Reading a nanobody interface on a VbhA antitoxin domain

A largely helical surface that mixes greasy side chains with acids and bases poses a chemical problem: a binder has to cover the nonpolar parts while leaving each nearby charge with either water or a suitable partner. The target here, an antitoxin VbhA domain-containing protein from Corynebacterium, offers such a surface, and the binder is a nanobody (VHH). All structures and binding effects described are computed predictions, and none comes from a measurement.

Target sequence: MYTRENAPLTPEQRKHLDNVLANSRIEGYEITDQMIDDAIRIILGEKTSDEIRDEILQRYGVTPETTPDT

Starting nanobody: QVQLVESGGGLVQPGGSLRLSCAASGFTFSNYDMNWVRQPPGKGLEWVSAISSSGKYIYYADSVEGRFTIIRDNDKKMVYLQMTSLKTEDTAVYYCARVLFFFFLGPSHGLDPEGQGTQVTVSS

A model of the two together, with the target as the first chain:
């Protein structure tokens, strides 16, 4: 599992992650270790957001044919 | 160097149509969800629409559903917003934005524009 500290990010990629984390925390969102790992894997090209979304939807019992509210 | 460049805005009458474009560069575009967000005059940012990395999942704010269509082209690294039946309350600067954490943080996540935006003005 990647952490903010151990991830093999370029300086630009690290700045992107740090900005997203800072904005999310200012807005009062709780950010879990799994969310940080998922975000890092998107940045590194190891996962797509669709792969992560499909994992989350399956965990909560929501299928792609069920349109979640936005 | 990451860039998001919005274009296609303009002045239209109520009931009119516009197509906004967003050109992306400097990141792995096809891995990210993309948002359209807007800032009405004198107001904060408002989420408009999202499209998932493959285009499999598409979402709209209630205020634009049925009137706006989000489209992406991963080969050209482009996102579009086709707007129809425009209303005066659609007047805003429109931005595209990369999305991390969309499902973890809800629709307000991704309100972090990176480009200069494109002005849409709907006025009679």
């Amino acid at each position: 599992m990647y952490t903010r500290e151990n991830a093999p990010l370029t300086p630009e990629q690290r700045k992107h992650l740090d900005n997203v984390l800072a904005n999310s925390r200012i807005e009062g969102y709780e950010i879990t270790d799994q969310m940080i790992d998922d975000a890092i894997r998107i940045i590194l090209g190891e996962k797509t957001s669709d792969e992560i979304r499909d994992e989350i939807l399956q965990r909560y019992g929501v299928t792609p044919e069920t349109t979640p509210d936005t | 160097q990451v860039q998001l460049v919005e274009s296609g805005g303009g002045l239209v009458q109520p009931g009119g149509s516009l197509r906004l474009s967003c050109a992306a560069s400097g990141f792995t575009f096809s891995n990210y969800d993309m948002n359209w967000v807007r800032q009405p005059p004198g107001k904060g940012l408002e989420w408009v629409s999202a499209i998932s990395s493959s285009g499999k999942y598409i979402y709209y704010a209630d205020s634009v559903e049925g009137r706006f269509t989000i489209i992406r082209d991963n080969d050209k690294k482009m996102v579009y917003l086709q707007m129809t039946s425009l209303k005066t309350e659609d007047t805003a600067v429109y931005y595209c934005a990369r999305v991390l954490f969309f499902f973890f943080l809800g629709p307000s996540h991704g309100l972090d524009p990176e480009g200069q935006g494109t002005q849409v003005t709907v006025s009679s």

Residues are numbered sequentially along each chain, without an antibody numbering scheme. Each mutant is compared with the reference, meaning the best design so far, and every swap is made in the binder.

In the starting design, binder Ser52 forms a hydrogen bond with target Asp50. Would you expect Ser52Lys to loosen the binder's hold? Yes, the predicted hold loosens, and the swap is dropped. The mutant has no reliable placement on the target, so its contacts cannot be read. Lysine seems a natural partner for an acid, but it may be too long for a spot where serine fits.

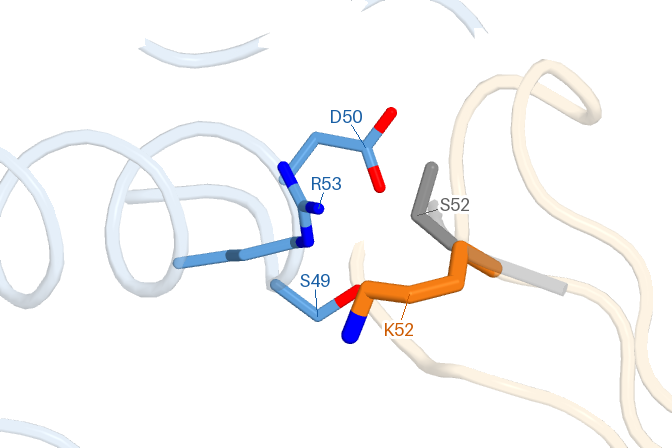
Ser52Lys is shown with the old side chain in gray, the new one in orange, and target Ser49, Asp50 and Arg53 in blue. Dashes in these pictures mark polar contacts in a single prediction; the text goes by what most predictions agree on, which may be fewer bonds.

Binder Leu105 rests against target Tyr29 and Met35, and its backbone hydrogen-bonds to that tyrosine. Can you say whether Leu105Pro hurts or helps binding? Neither, by prediction, so leucine stays. Proline finds no lasting contact, while binder Phe102 comes to lie against target Arg53, which may offset the loss.

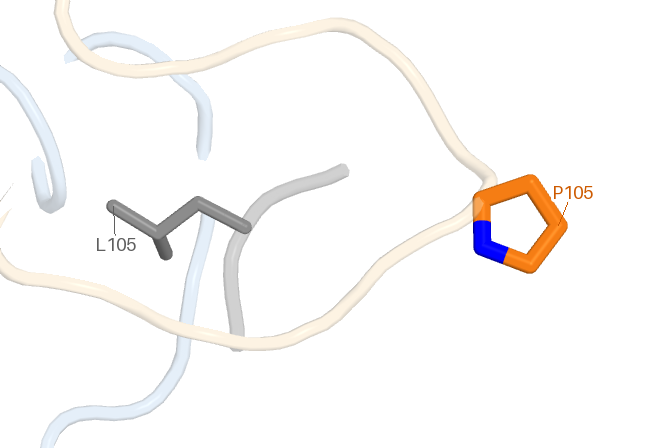
Leu105Pro is shown with the old binder laid onto the new pose and no target residue near enough to draw.

Binder Phe101 sits on a nonpolar patch made of target Val20, Leu21, Met35 and Ala39. Would trading the reference for the Phe101Lys mutant improve our hit? No, it is a lateral change in predicted binding and is not kept. The binder shifts, and the lysine forms a salt bridge with target Glu27. Binder Phe103 and Phe104 reach target Tyr29, with Phe103 also covering Met35, so neighboring rings probably compensate.

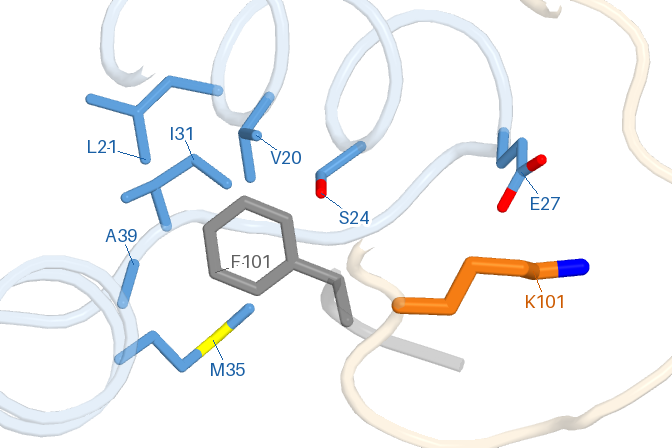
Phe101Lys is shown among target Val20, Leu21, Glu27, Met35 and Ala39.

Binder His109 only grazes target Ser24 and Tyr29. Would you expect His109Lys to weaken the hold? No, the computed hold is about the same, and histidine stays. The lysine lies along target Glu27 and Tyr29 and pairs with the acid, while the backbone of binder Leu111 bonds to target Asn23. The new salt bridge may only repay the cost of taking its charges out of water.

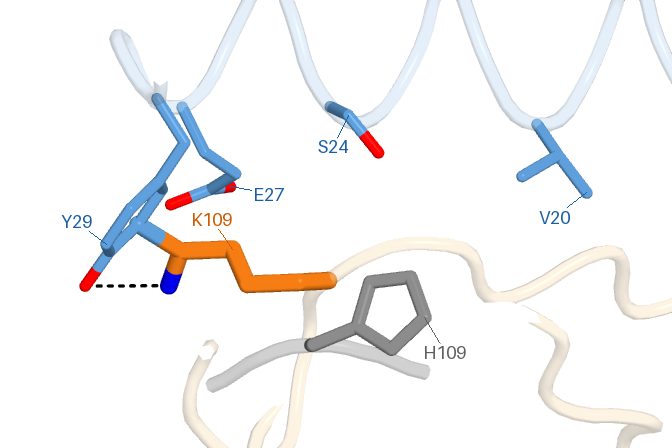
His109Lys is shown beside target Val20, Ser24, Glu27 and Tyr29.

Binder Phe103 leans on target Arg53 and Leu57. Does Phe103Asp hurt or help? Neither, as modelled, and the reference stands. The aspartate makes no stable contact, even with the arginine. Binder Phe102 moves against target Ser49 and Arg53, and binder Leu100 meets target Leu17, which suggests that the loop can cover for the missing ring.

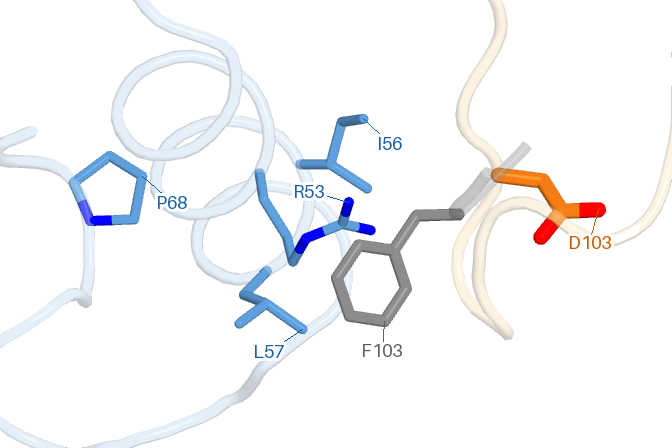
Phe103Asp is shown with target Arg53, Ile56, Leu57 and Pro68.

Binder Asp33 hydrogen-bonds to target Ser49 and forms a salt bridge with Arg53, close to the like charge of Asp50. Binder Phe101 still covers its nonpolar patch. Would Asp33Trp/Phe101Lys improve our hit? No, it is a large predicted setback, with no dependable binding arrangement. Since Phe101Lys alone is tolerated, suspicion falls on the bulky tryptophan, either by itself or in combination with the lysine.

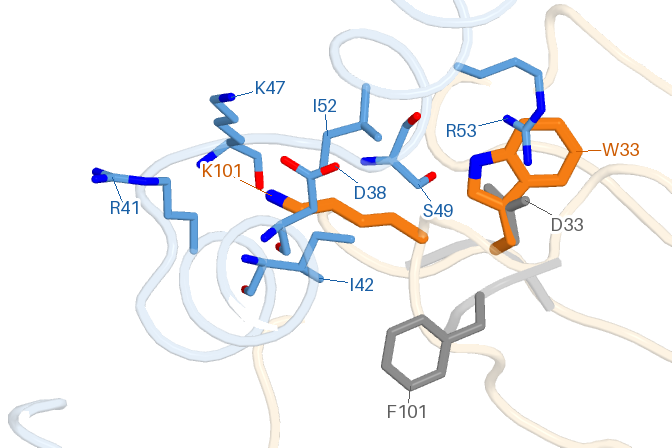
Asp33Trp/Phe101Lys is laid onto the earlier design's pose, near target Asp38, Ile42, Ser49 and Arg53.

Binder Asn31 touches target Thr48 and bonds backbone to backbone with Ser49, while binder Arg98 both hydrogen-bonds to target His16 and rests on it. Would you expect Asn31Arg/Arg98Asn to loosen the hold? Yes, it loosens in the prediction, and the pair is discarded. The binder can no longer be placed with confidence. Either swap could disturb a polar anchor, but their effects cannot be separated.

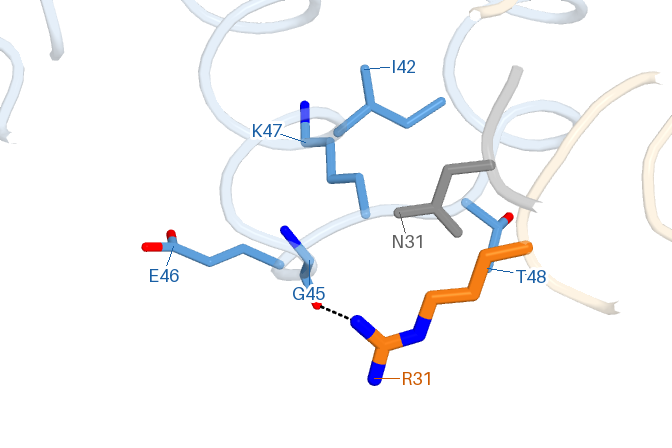
Asn31Arg is shown near target Ile42, Gly45, Glu46, Lys47 and Thr48.

Binder Asp33 still bonds to target Ser49 and Arg53, with Asp50 close by. Can you say whether Asp33Leu hurts or helps? It helps predicted binding greatly, and this mutant becomes the reference. Leucine itself only brushes Ser49, but the binder resettles: its Ser53 bonds to the backbone of target Ser49, and its Tyr59 engages target Glu65. The salt bridge from binder Lys56 to target Asp54 is lost. A likely reading is that holding an acid in the interface near Asp50 costs more than its bonds return.

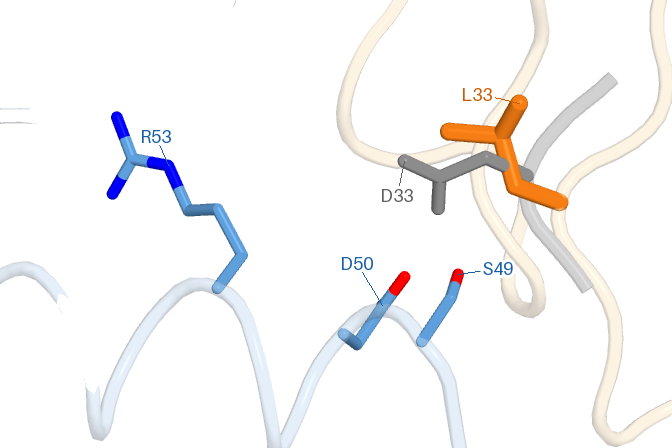
Asp33Leu is shown with target Ser49, Asp50 and Arg53.

Binder Phe102 now lies against target Glu65, and binder Gly106 just reaches target Pro64. Would moving to Phe102Tyr/Gly106Asp improve our hit? No, it is a computed setback, and neither swap is kept. The tyrosine bonds to target Ser49 and touches Ile56, while the aspartate has no steady partner. In the shifted complex, binder Tyr59 loses target Glu65, which may outweigh the gains, though either swap could be responsible.

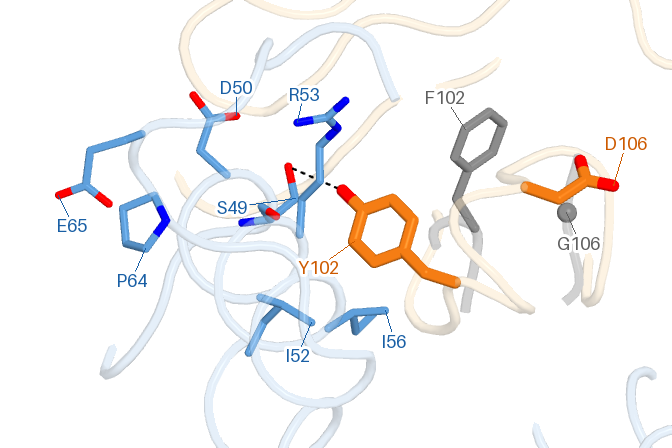
Phe102Tyr/Gly106Asp is shown with target Ser49, Arg53, Ile56, Pro64 and Glu65.

Binder Leu105 contacts target Ser24, Tyr29 and Met35. Would you expect Leu105Phe to loosen the hold? No, it tightens the predicted hold and joins Leu33 in the reference. The new ring has no persistent target contact, so its own contacts do not explain the gain. The effect may be indirect: as the binder shifts, its Leu100 reaches target Leu17, its Phe101 reaches Ile36, and its Tyr57 switches hydrogen-bond partner from Asp54 to Arg53.

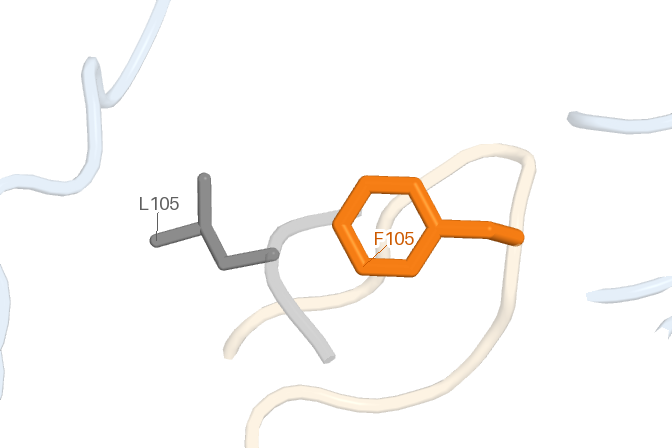
Leu105Phe is shown with the old binder laid onto the new pose and no target residue within drawing distance.

Binder Tyr57 lies across target Asp50 and Arg53, hydrogen-bonding to the latter. Does Tyr57Arg hurt or help? It hurts predicted binding badly, so tyrosine stays. The new arginine still touches Arg53, putting positive charge against positive charge, and binder Ser53 loses its bond to the backbone of target Ser49. Repulsion and the loss of the neutral ring are the likely costs.

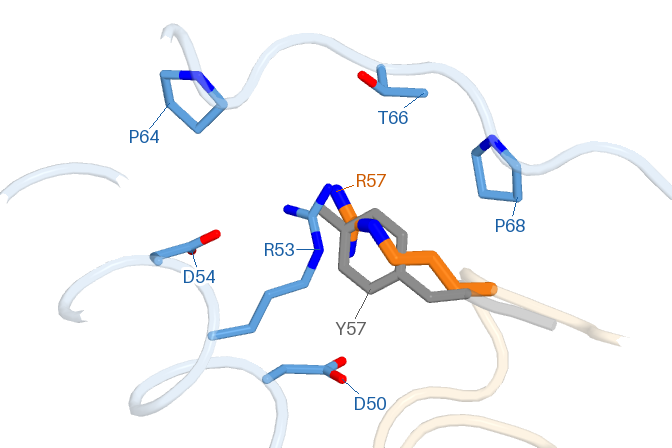
Tyr57Arg is shown near target Asp50, Arg53, Asp54 and Pro64.

Binder Leu33 now bonds through its backbone to target Ser49, and binder Tyr57 still spans target Asp50 and Arg53. Would Leu33Asp/Tyr57Arg make a better hit than the reference? No, the modelled setback is large. The complex shifts, with Asp33 forming a salt bridge to target Arg53 and Arg57 bridging to target Asp50 and Asp54. Yet Arg57 remains beside the like charge of Arg53, and the new pairings apparently cannot pay for crowding so much charge together.

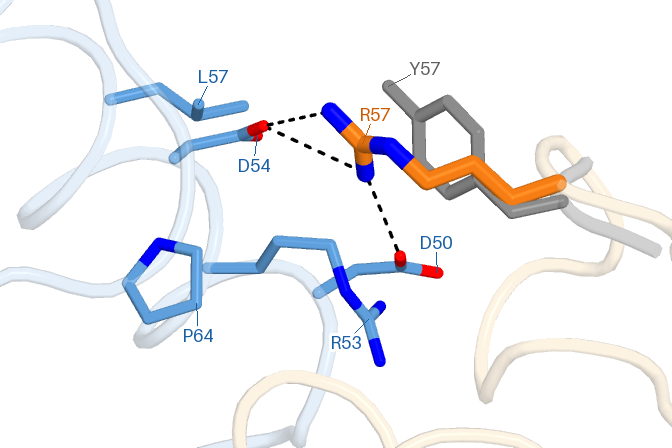
The Tyr57Arg swap of this pair is shown with target Asp50, Arg53, Asp54 and Leu57.

Consider binder Leu33 again, with its backbone bond to target Ser49. Would you expect Leu33Asp alone to loosen the hold? Yes, the predicted hold loosens sharply, and leucine is retained. Aspartate keeps the backbone bond and adds a side-chain bond to Ser49, but binder Ser53 loses that residue's backbone and binder Tyr57 comes off target Asp50. This mirrors the earlier swap in the opposite direction and supports the idea that an acid is costly here.

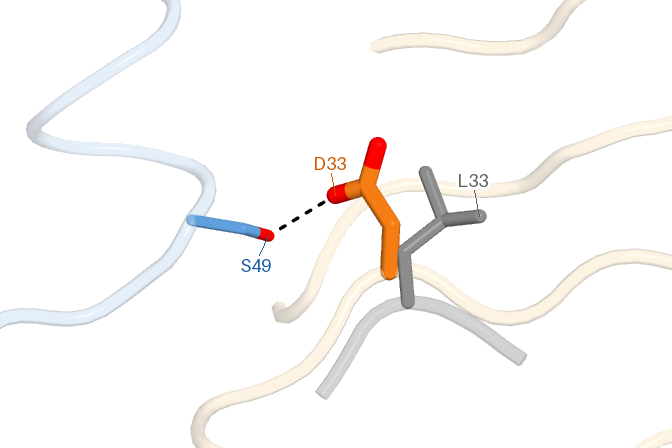
Leu33Asp is shown next to target Ser49.

Binder Asp112 touches target Val20 and hydrogen-bonds to Asn23. Can you say whether Asp112Ala hurts or helps? It hurts computed binding and is dropped. Alanine scarcely reaches Asn23, and its methyl group cannot accept a hydrogen bond. This acid seems to earn its place by pairing with a neutral amide.

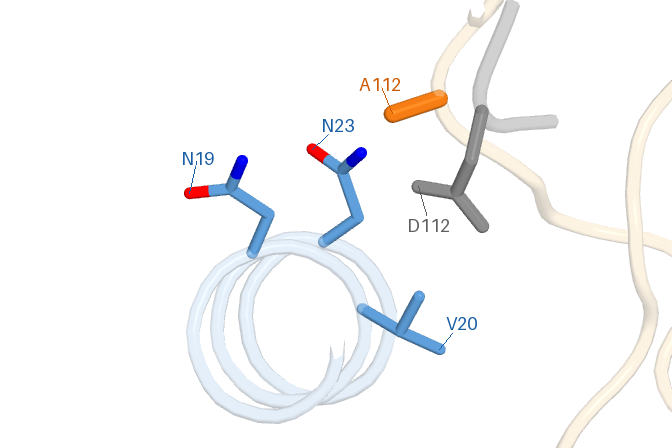
Asp112Ala is shown with target Asn19, Val20 and Asn23.

Binder Tyr57 rests on target Asp50 and Arg53, while binder Phe101 nestles among target Leu17, Val20, Leu21, Ser24, Ile31, Met35, Ile36 and Ala39. Would Tyr57Arg/Phe101Leu improve our hit? No, it is a major setback in the prediction. Arg57 again meets the like charge of target Arg53, and Leu101 retains only Val20 from the patch. The smaller side chain plausibly fills the space less well, but Tyr57Arg is so damaging alone that leucine's share is unknown.

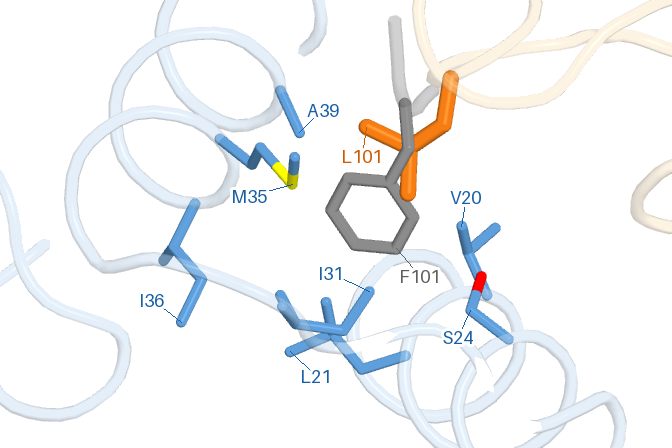
Phe101Leu is shown among target Val20, Leu21, Ile31, Met35, Ile36 and Ala39.

Binder Asn31 touches target Thr48 and shares a backbone bond with Ser49, whereas binder His109 only skims target Tyr29. Would you expect Asn31Leu/His109Val to weaken the hold? Yes, the modelled hold is far weaker, and no trustworthy placement emerges. Both mutants that replace Asn31 fare poorly, which hints that it matters, but each carries another swap that could be the cause.

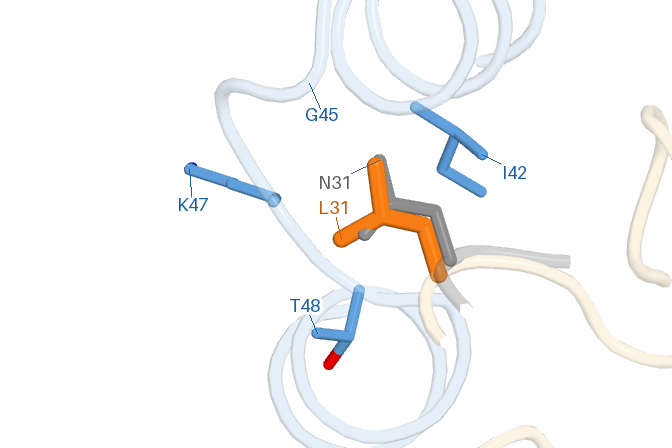
Asn31Leu is shown near target Ile42, Gly45, Lys47 and Thr48.

Binder Leu100 fits against target His16, Leu17, Val20 and Ile43. Does Leu100Arg hurt or help? It hurts predicted binding severely, and the reference stands. The mutant has no convincing position on the target. The probable reason is that this mostly nonpolar hollow offers a long, charged side chain little in exchange for the water it must shed.

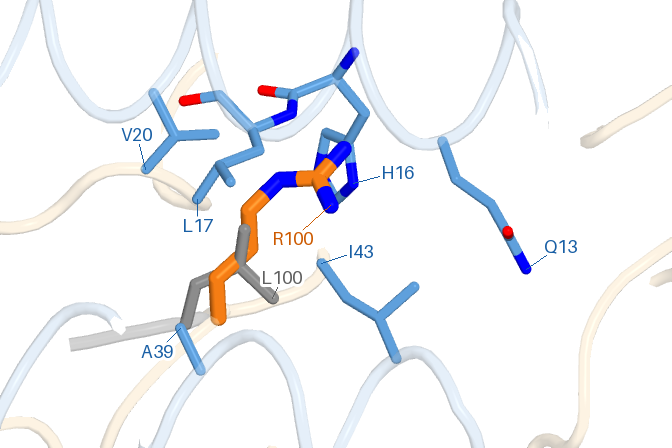
Leu100Arg is laid onto the earlier design's pose, among target His16, Leu17, Val20, Ala39 and Ile43.

Binder Phe104 lies against target Leu57, Tyr60 and Val62, and binder Ser108 makes glancing contact with target Tyr29. Would trading the reference for Phe104Tyr/Ser108Asp improve our hit? Yes, it is a predicted improvement, and both swaps are kept. In the shifted complex, the tyrosine rests on target Met35 and Ile56 and hydrogen-bonds to Asp38 and Arg59, while binder Thr28 bonds to the backbone of target Ile42 and Ile43. Binder Asp108 has no lasting contact. The added hydroxyl is a tempting explanation, but neither swap is tested alone.

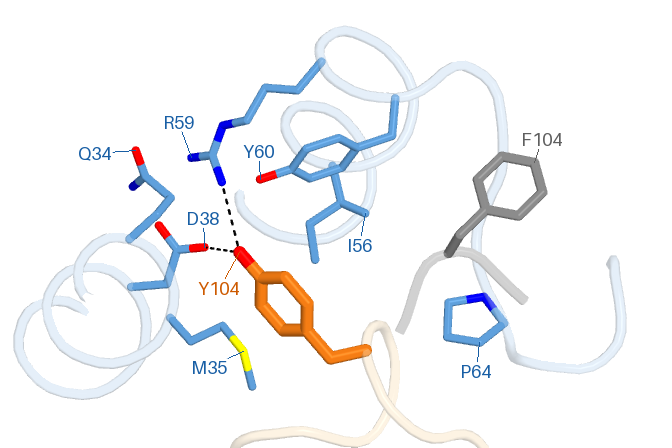
Phe104Tyr is shown with the old binder laid onto the new pose, near target Met35, Asp38, Ile56 and Arg59.

The best design overall carries Asp33Leu/Phe104Tyr/Leu105Phe/Ser108Asp. It is predicted to bind far better than the start, and its interface is modelled with confidence.

Final nanobody: QVQLVESGGGLVQPGGSLRLSCAASGFTFSNYLMNWVRQPPGKGLEWVSAISSSGKYIYYADSVEGRFTIIRDNDKKMVYLQMTSLKTEDTAVYYCARVLFFFYFGPDHGLDPEGQGTQVTVSS

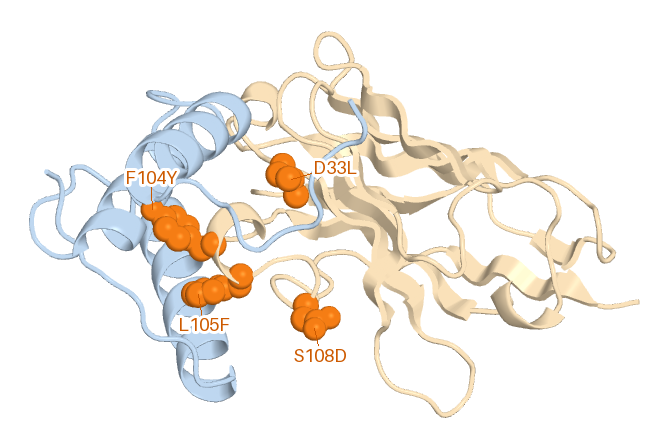
The whole final complex is shown with the target in pale blue, the binder in pale orange, and the side chains that differ from the start as orange spheres.

The predictions favor a binder that covers the target's nonpolar face with nonpolar side chains. Binder Leu100 lies on target His16, Val20, Ala39, Ile42 and Ile43, with binder Phe101 beside it on Val20, Leu21, Ile31, Met35 and Ala39. Aromatic residues suit binder positions 104 and 105: the tyrosine combines packing with hydrogen bonds, and the phenylalanine ends up against target Tyr29, Ile31 and Met35. In the starting design this loop absorbs single swaps at 101, 103 and 105, probably by rearranging, so a residue with extensive contacts need not be indispensable.

Around target Ser49, Asp50 and Arg53, the predictions favor neutral binder residues: serines at 52 to 54 for hydrogen bonds, leucine at 33 and tyrosine at 57. They also favor keeping binder Asp112 opposite target Asn23 and, less certainly, binder Asn31 and Arg98. They count against an aspartate at binder position 33, a lysine at 52 and an arginine at 57 or 100. On this target, no mutant that adds a salt bridge improves predicted binding.